Nanobody variants against the sulfur carrier protein ThiS

The starting design is a 118-residue nanobody that sits across the strands of ThiS, a sulfur carrier protein from the PVC group, with its framework lying along the target's C-terminal tail. All structures and binding outcomes here are computed, not measured.

Target sequence: MTRKGMDEMKLTVNGEEHDHQGDGSIDALLEELGAKKEHTALMLNGTVIPSEDWNATTLKENDEIEMLVFVGGG

Starting nanobody: EVQLVESGGGLVQPGGSLTLSCAASGFTFSTYIMAWYRQAPGKKRELVAGVFRNGGTFYMDSVKGRFTISRDNAKNSVYLQMNSLRAEDTAVYYCAAQLGIDPDQIYWGQGTLVTVSS

Predicted structure:
Amino acid sequence: MTRKGMDEMKLTVNGEEHDHQGDGSIDALLEELGAKKEHTALMLNGTVIPSEDWNATTLKENDEIEMLVFVGGG
Amino acid sequence: EVQLVESGGGLVQPGGSLTLSCAASGFTFSTYIMAWYRQAPGKKRELVAGVFRNGGTFYMDSVKGRFTISRDNAKNSVYLQMNSLRAEDTAVYYCAAQLGIDPDQIYWGQGTLVTVSS
């Protein structure tokens, strides 16, 4: 059994627990989840965060995220 | 059996308004993120607006200020109020339900046609 780091950040993403291994940026979370920034809408703790504000946002332990990865476009 | 049934489409003049409705059944509505998509002739389906489980909304730039999405969890329904309609809004509009980040896990309605023409 591989021991997880005790410093990992626990988030809730779409109602399910997610152990974030990155630096707490939204970009790192999207990379972990395989989500493209251009096709993602995100709400943090009940507040929709526009993509232009993601660089100024730092996630913390027990943050609640809702994400929609939408389809479409060429 | 999952069903999403859209209604409210029709022919309207530029500058006009329509309200689209989507009635859902066969799944736990309150746990889904709901969205409206549209597909114009010869184009790919594109997101229009979405509403998160708690009611937070987001819109594509092309419809901001003109369209309003809302949901009513008690009625298992989602709505799209479309104002100041333009010819480029002409499309089949689809209701969609999505649990998470997997695009293969989207439930789709059959669509309702909106035509904006003089």

Residues are numbered sequentially along each chain, without an antibody scheme. In CDR2, Phe52 rests against target Ala41, Leu42, Met43, Val48, Glu66 and Met67, Arg53 forms a salt bridge with target Glu66, and Phe58 covers target Ala41 and Leu68. Ile33 in CDR1 and Gln98 in CDR3 also meet that leucine, while binder Ile101 reaches target Leu33, Met67 and Val69. Framework residues, including Tyr37, Arg45, Leu47 and Trp108, hold the target's tail at Phe70, Val71 and Gly73. Each step is compared with the incumbent, the best design up to that point.

Step 1 combines Arg53Thr and Phe58Val, and the modelled interaction gets stronger. Thr53 trades the salt bridge with target Glu66 for a side-chain hydrogen bond and keeps the backbone hydrogen bond to that residue. Val58 stays on target Ala41 and touches Val48 in place of Leu68, which binder Leu47 and Phe52 now reach. This step alone cannot divide the credit, and both changes are carried forward.

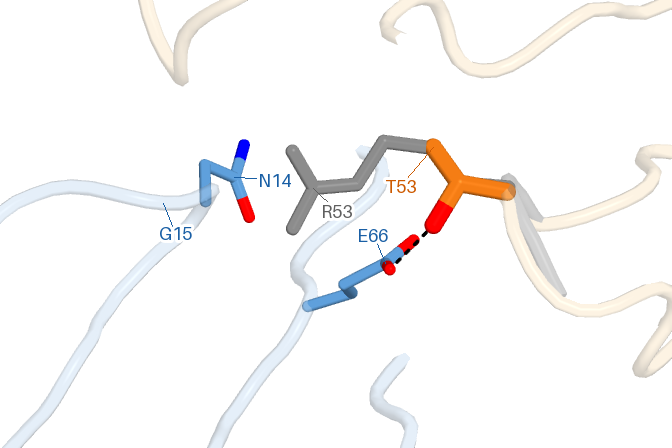
Arg53Thr near target Asn14, Gly15 and Glu66, with the old side chain in gray, the new one in orange and target residues in blue. In every panel, a dashed line is a polar contact in that particular model; a bond that most other predictions lack is treated as absent in the text.

Step 2, Gly56Ala, is expected to give a stronger binder. This CDR2 position only grazes target Met43 and Val48, with or without the methyl group. Elsewhere, binder Ile33 gains contact with target Glu66, binder Met60 meets target Phe70, and binder Gln98 hydrogen-bonds to the backbone of target Met67. Alanine is less flexible than glycine and may help by steadying the loop. Ala56 joins the incumbent.

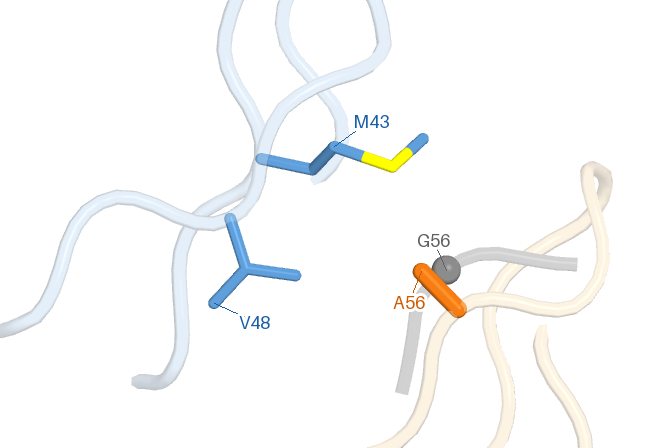
Gly56Ala beside target Met43 and Val48.

In step 3, Val58Phe, the modelled interaction gets weaker. The restored ring touches target Leu68 and Phe70 as well as Ala41, while binder Pro103 loses target Val71. Despite its wider reach, the ring may be too bulky to let the rest of the binder settle. Val58 stays.

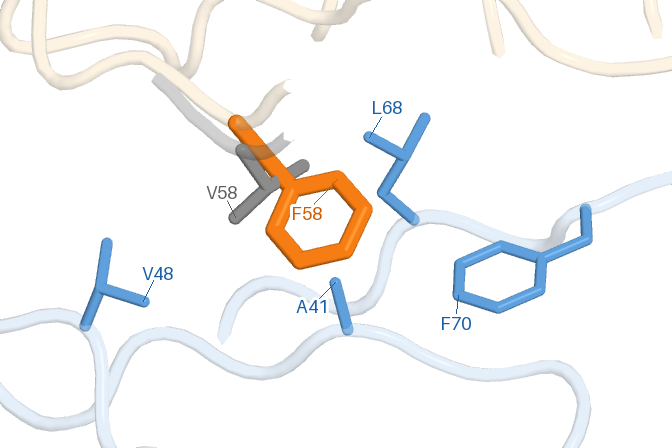
Val58Phe with target Ala41, Val48, Leu68 and Phe70.

Step 4 makes the change Phe52Lys, and the variant is expected to be a far weaker binder. The incumbent's ring lies in a largely nonpolar patch that includes target Ala41, Leu42, Met43, Val48 and Leu68. With lysine, the binder cannot be placed reliably, so there are no new contacts to read. Burying a charge in that patch is probably costly, and Phe52 is kept.

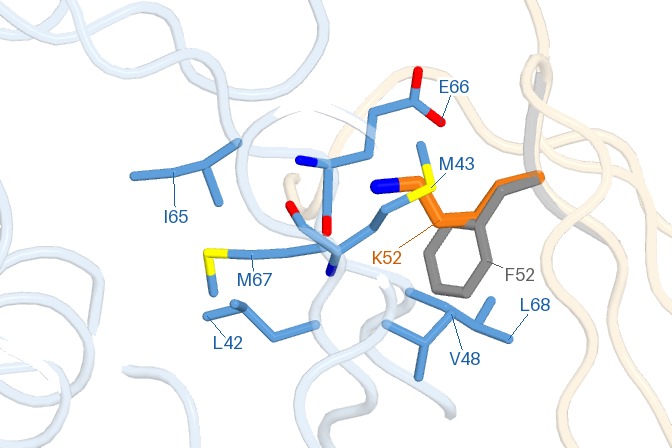
Phe52Lys, with the variant laid onto the earlier design's pose, among target residues including Leu42, Met43, Val48 and Leu68.

With Thr53Arg in step 5, the modelled interaction becomes weaker. Arginine recovers the salt bridge with target Glu66 and reaches Asn14, but gives up the hydrogen bonds that threonine makes to the glutamate. Binder Tyr37 also loses its bond to the backbone of target Val71. Thr53 stays, and this reversal and that of step 3 suggest that each change in step 1 contributes.

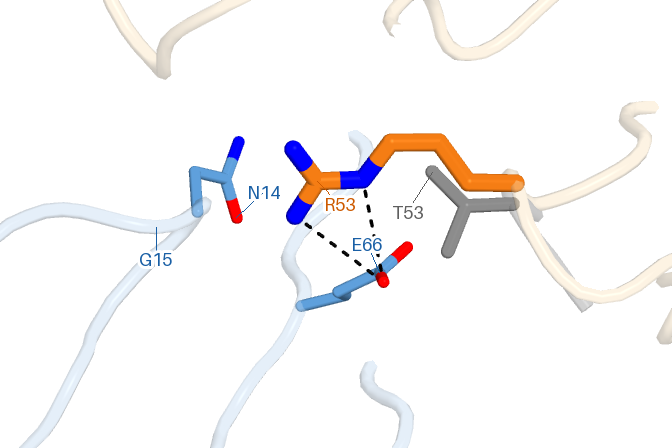
Thr53Arg near target Asn14, Gly15 and Glu66.

Step 6 tries Val58Thr, and a weaker binder is expected. Threonine has nearly the shape of valine and still touches target Ala41, but it brings a hydroxyl that finds no hydrogen-bond partner on the target. That may be the cost, although binder Tyr37, Met60 and Ile106 also lose interactions with the tail. The incumbent keeps valine.

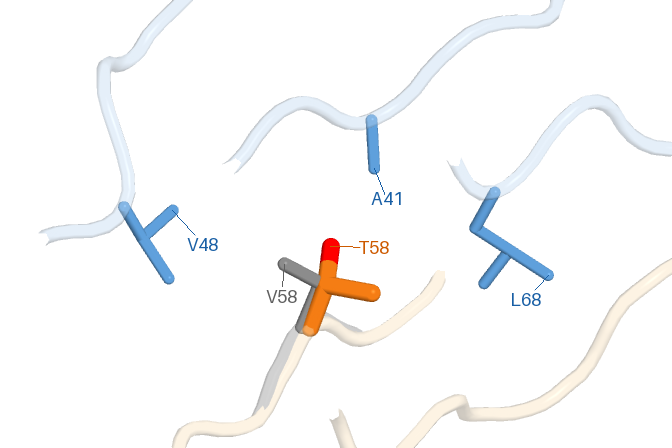
Val58Thr beside target Ala41, Val48 and Leu68.

Step 7 pairs Phe52Leu with Leu99Phe, and the modelled interaction gets much weaker. Of the patch under the ring, Leu52 retains only target Met43 and Glu66. In CDR3, Phe99 loses the backbone hydrogen bond to target Asn14 and finds no lasting contact. Binder Tyr37 moves its hydrogen bond from the backbone of target Val71 to that of Val69, suggesting a shifted pose. Leucine may underfill the patch, but either change could be responsible, and neither is kept.

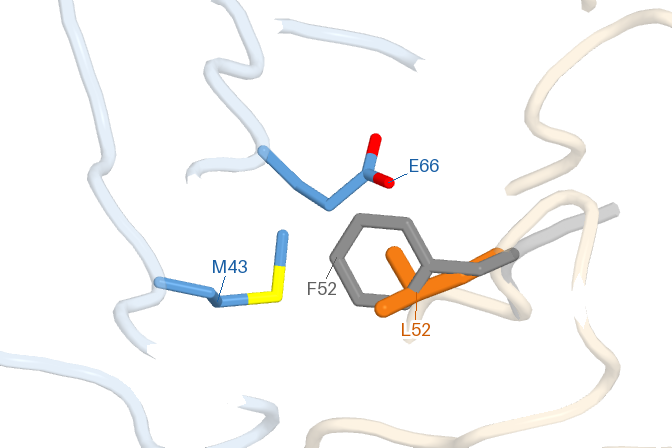
Phe52Leu with target Met43 and Glu66, the old binder laid onto the new pose.

Step 8, Phe52His, is expected to make a much weaker binder. No dependable pose emerges to compare with the broad contact made by phenylalanine. Histidine is flat and aromatic but smaller and more polar, so a ring alone seems insufficient for the surface around target Met43 and Val48. The incumbent stands.

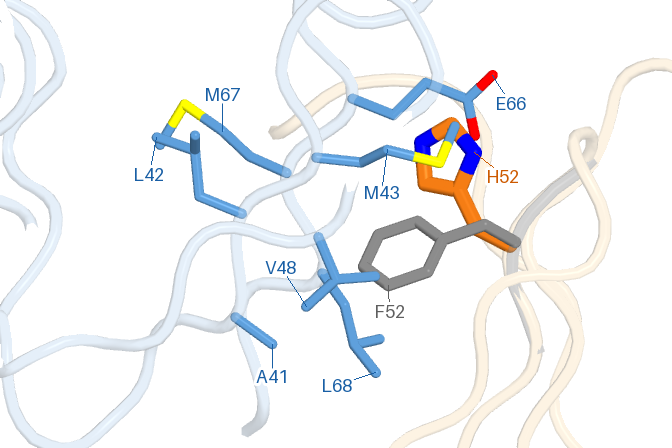
Phe52His, with the variant laid onto the earlier design's pose, among target residues including Ala41, Met43, Val48 and Leu68.

The change in step 9 is Phe52Tyr, which leaves the modelled interaction far weaker. The ring still lies against target Met43, Val48, Glu66 and Leu68, and its hydroxyl bonds to the backbone of Ala41 and Leu42. However, binder Met60 loses target Phe70, and binder Pro103 and Ile106 lose target Val71. Making room for the hydroxyl may displace the binder at a cost that the new bonds do not repay. Phenylalanine is retained.

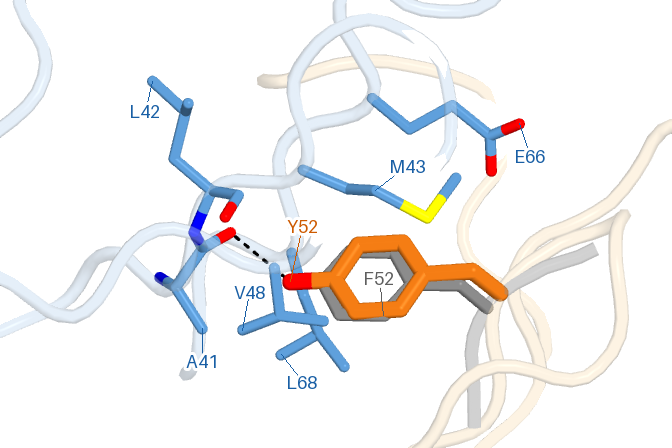
Phe52Tyr with target Ala41, Leu42, Met43, Val48, Glu66 and Leu68.

Step 10 introduces Thr53Lys, giving what is expected to be a weaker binder. Lysine keeps the backbone hydrogen bond to target Glu66 but replaces threonine's side-chain bond with a salt bridge. Binder Ile33 and Met60 lose their contacts with target Glu66 and Phe70, respectively. As with arginine, a long, flexible cation seems to suit this glutamate less well than a short side chain bearing a hydroxyl. Thr53 remains.

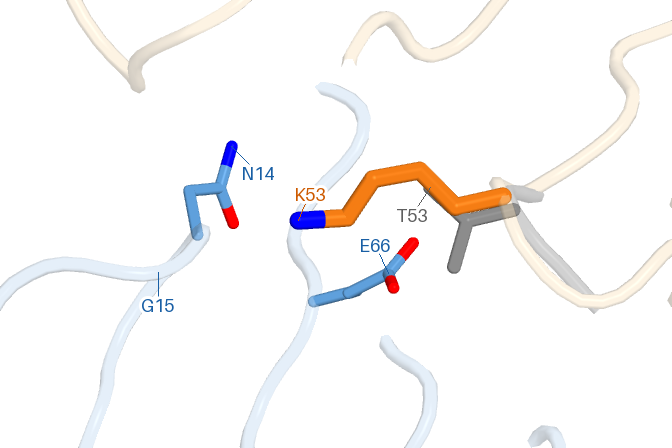
Thr53Lys near target Asn14, Gly15 and Glu66.

With Gly50Tyr in step 11, the modelled interaction gets much weaker. Glycine scarcely reaches target Leu68, whereas tyrosine lies against both it and Ala41. At the same time, binder Phe52 loses that leucine and binder Val58 loses that alanine. The new ring appears to crowd its neighbours off their sites, and the change is dropped.

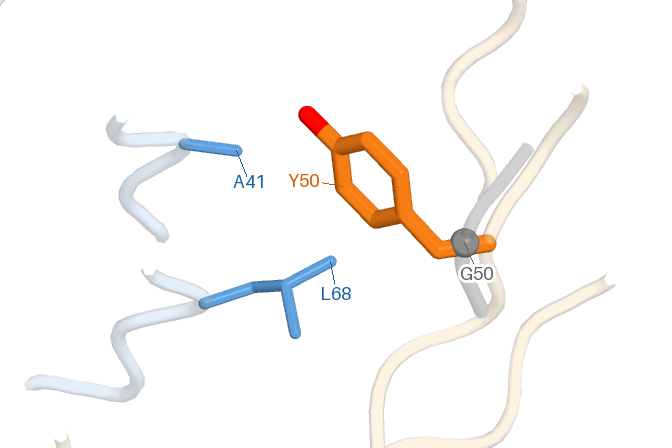
Gly50Tyr beside target Ala41 and Leu68.

Step 12 combines Gln98Gly and Leu99Gly, and the result is expected to be a weaker binder. Gln98 touches target Leu68 and hydrogen-bonds to the backbone of Met67 and Val69, while Gly98 holds no stable contact. Gly99 bonds to the backbone of target Val69 instead of to Asn14. Losing the glutamine may matter, as may the extra flexibility in CDR3. Neither change is carried forward.

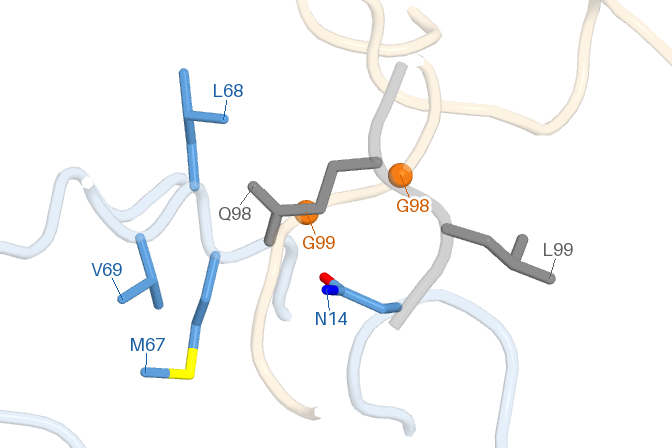
Gln98Gly and Leu99Gly with target Asn14, Met67, Leu68 and Val69.

In step 13, Leu99Lys, the modelled interaction gets stronger. Both residues bond to target Asn14 through their backbone, and elsewhere contacts are only lost, including the bond from binder Gln98 to target Met67. The contacts therefore do not explain the gain. One possibility is that this side chain faces solvent, where a hydrophobic residue is poorly suited. The Lys99 variant becomes the incumbent.

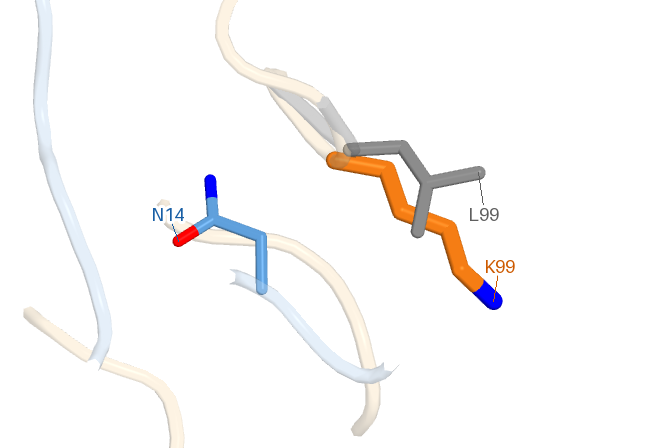
Leu99Lys next to target Asn14.

Step 14 brings Ile33Arg together with Gly50Met, and the modelled interaction is about unchanged. Arg33 keeps target Leu68, reaches Asn14 and forms a salt bridge with Glu66. Met50 also settles against target Leu68, but binder Leu47 and Phe52 lose that residue, and binder Val58 loses target Ala41. Gains and losses may cancel, though the separate effects are unknown. The incumbent keeps Ile33 and Gly50.

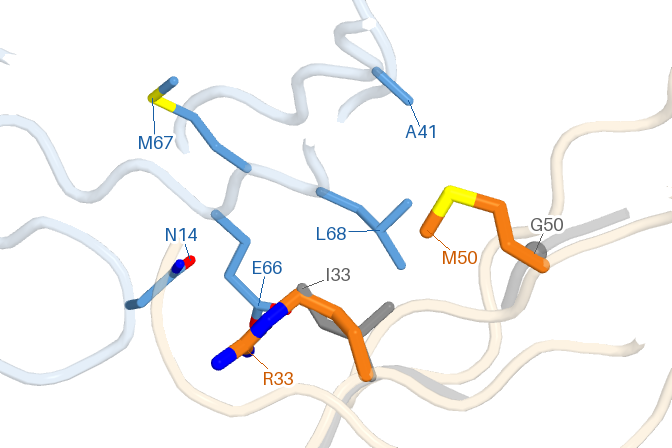
Ile33Arg and Gly50Met with target Asn14, Ala41, Glu66, Met67 and Leu68.

Thr53His and Gln98Trp make up step 15, and a far weaker binder is expected. His53 still hydrogen-bonds to target Glu66 but lacks threonine's backbone bond and close fit. Trp98 leans on target Leu68, which glutamine only brushes in this incumbent. Binder Tyr37 comes away from target Val71, and binder Phe52 from target Ala41. The larger side chains may disturb the fit, but the loss cannot be assigned to either alone. Both are dropped.

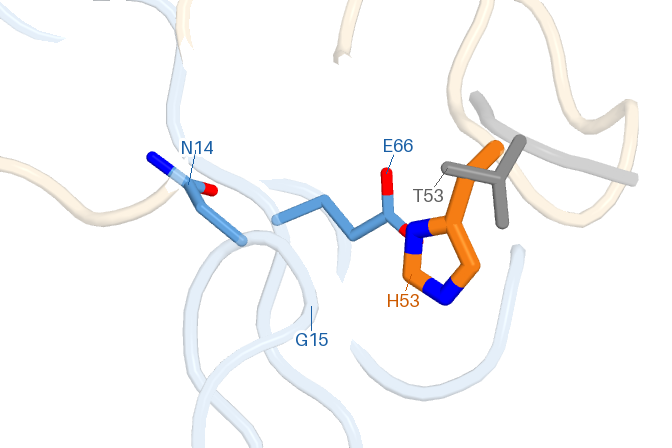
Thr53His near target Asn14, Gly15 and Glu66, the old binder laid onto the new pose.

Step 16, Lys99Gly, leaves the modelled interaction about as strong as before. The backbone bond to target Asn14 fades to a light touch and binder Tyr37 loses target Phe70, while binder Gln98 regains its hold on target Met67 and Leu68. Lys99 stays, although its side chain seems dispensable, so step 13 may owe more to removing leucine. This variant differs from that of step 12 only at position 98, which points to Gln98Gly as the harmful change there.

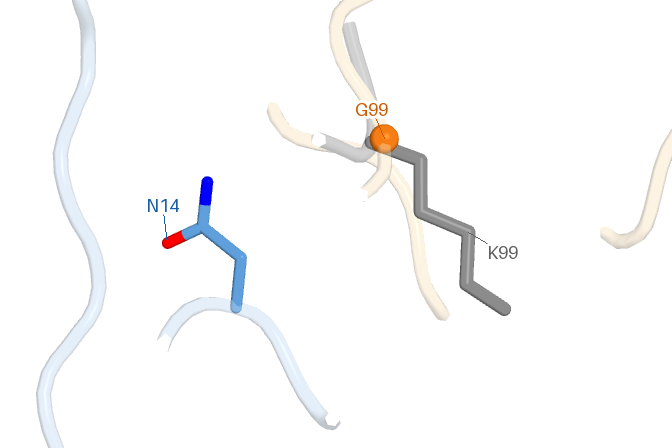
Lys99Gly next to target Asn14.

After Gly100Thr in step 17, the variant is expected to bind about as well as the incumbent. Either residue only skims target Asn14, so the added side chain seems neither to obstruct nor to help. Gly100 is kept.

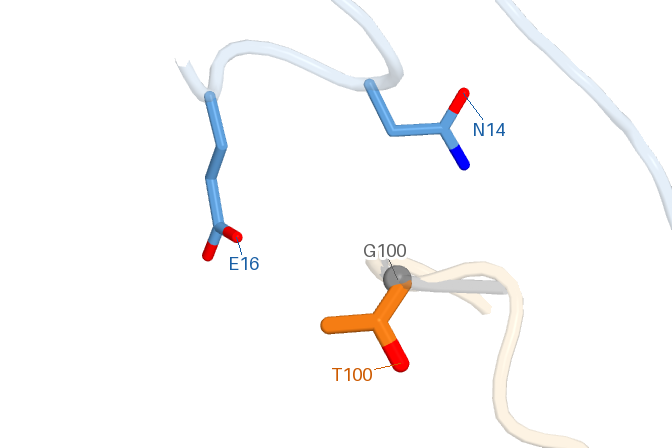
Gly100Thr with target Asn14 and Glu16.

The best design overall is the incumbent from step 13, which carries Arg53Thr, Gly56Ala, Phe58Val and Leu99Lys. It is expected to be a far stronger binder than the start, and its interface is predicted with confidence.

Final nanobody: EVQLVESGGGLVQPGGSLTLSCAASGFTFSTYIMAWYRQAPGKKRELVAGVFTNGATVYMDSVKGRFTISRDNAKNSVYLQMNSLRAEDTAVYYCAAQKGIDPDQIYWGQGTLVTVSS

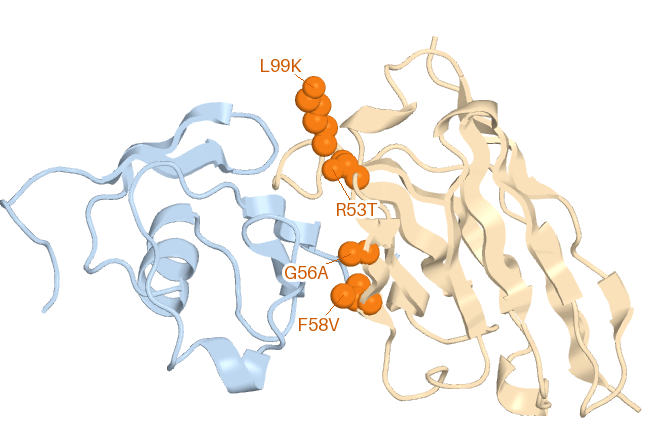
The whole final complex, with the target in pale blue, the binder in pale orange and the side chains that differ from the start as orange spheres.

Against this target, the predictions favor a binder built around Phe52, a plain aromatic ring on the patch at target Met43, Val48 and Leu68. Nearby on the binder, they favor threonine at 53 to hydrogen-bond with target Glu66, alanine at 56, and a compact, nonpolar valine at 58. In CDR3 they support keeping Gln98 and prefer lysine to leucine at 99, where glycine does about as well as lysine. The favored pose also keeps binder Ile101 on a nonpolar surface and framework Tyr37, Arg45, Leu47 and Trp108 along the target's tail, though none of these is varied.

The predictions argue against charged or polar replacements at binder position 52, long cations at 53, an aromatic ring or a hydroxyl at 58, and tyrosine at 50. An added salt bridge or a larger contact surface tends to bring no predicted gain when it costs the existing fit on the target's strands and tail.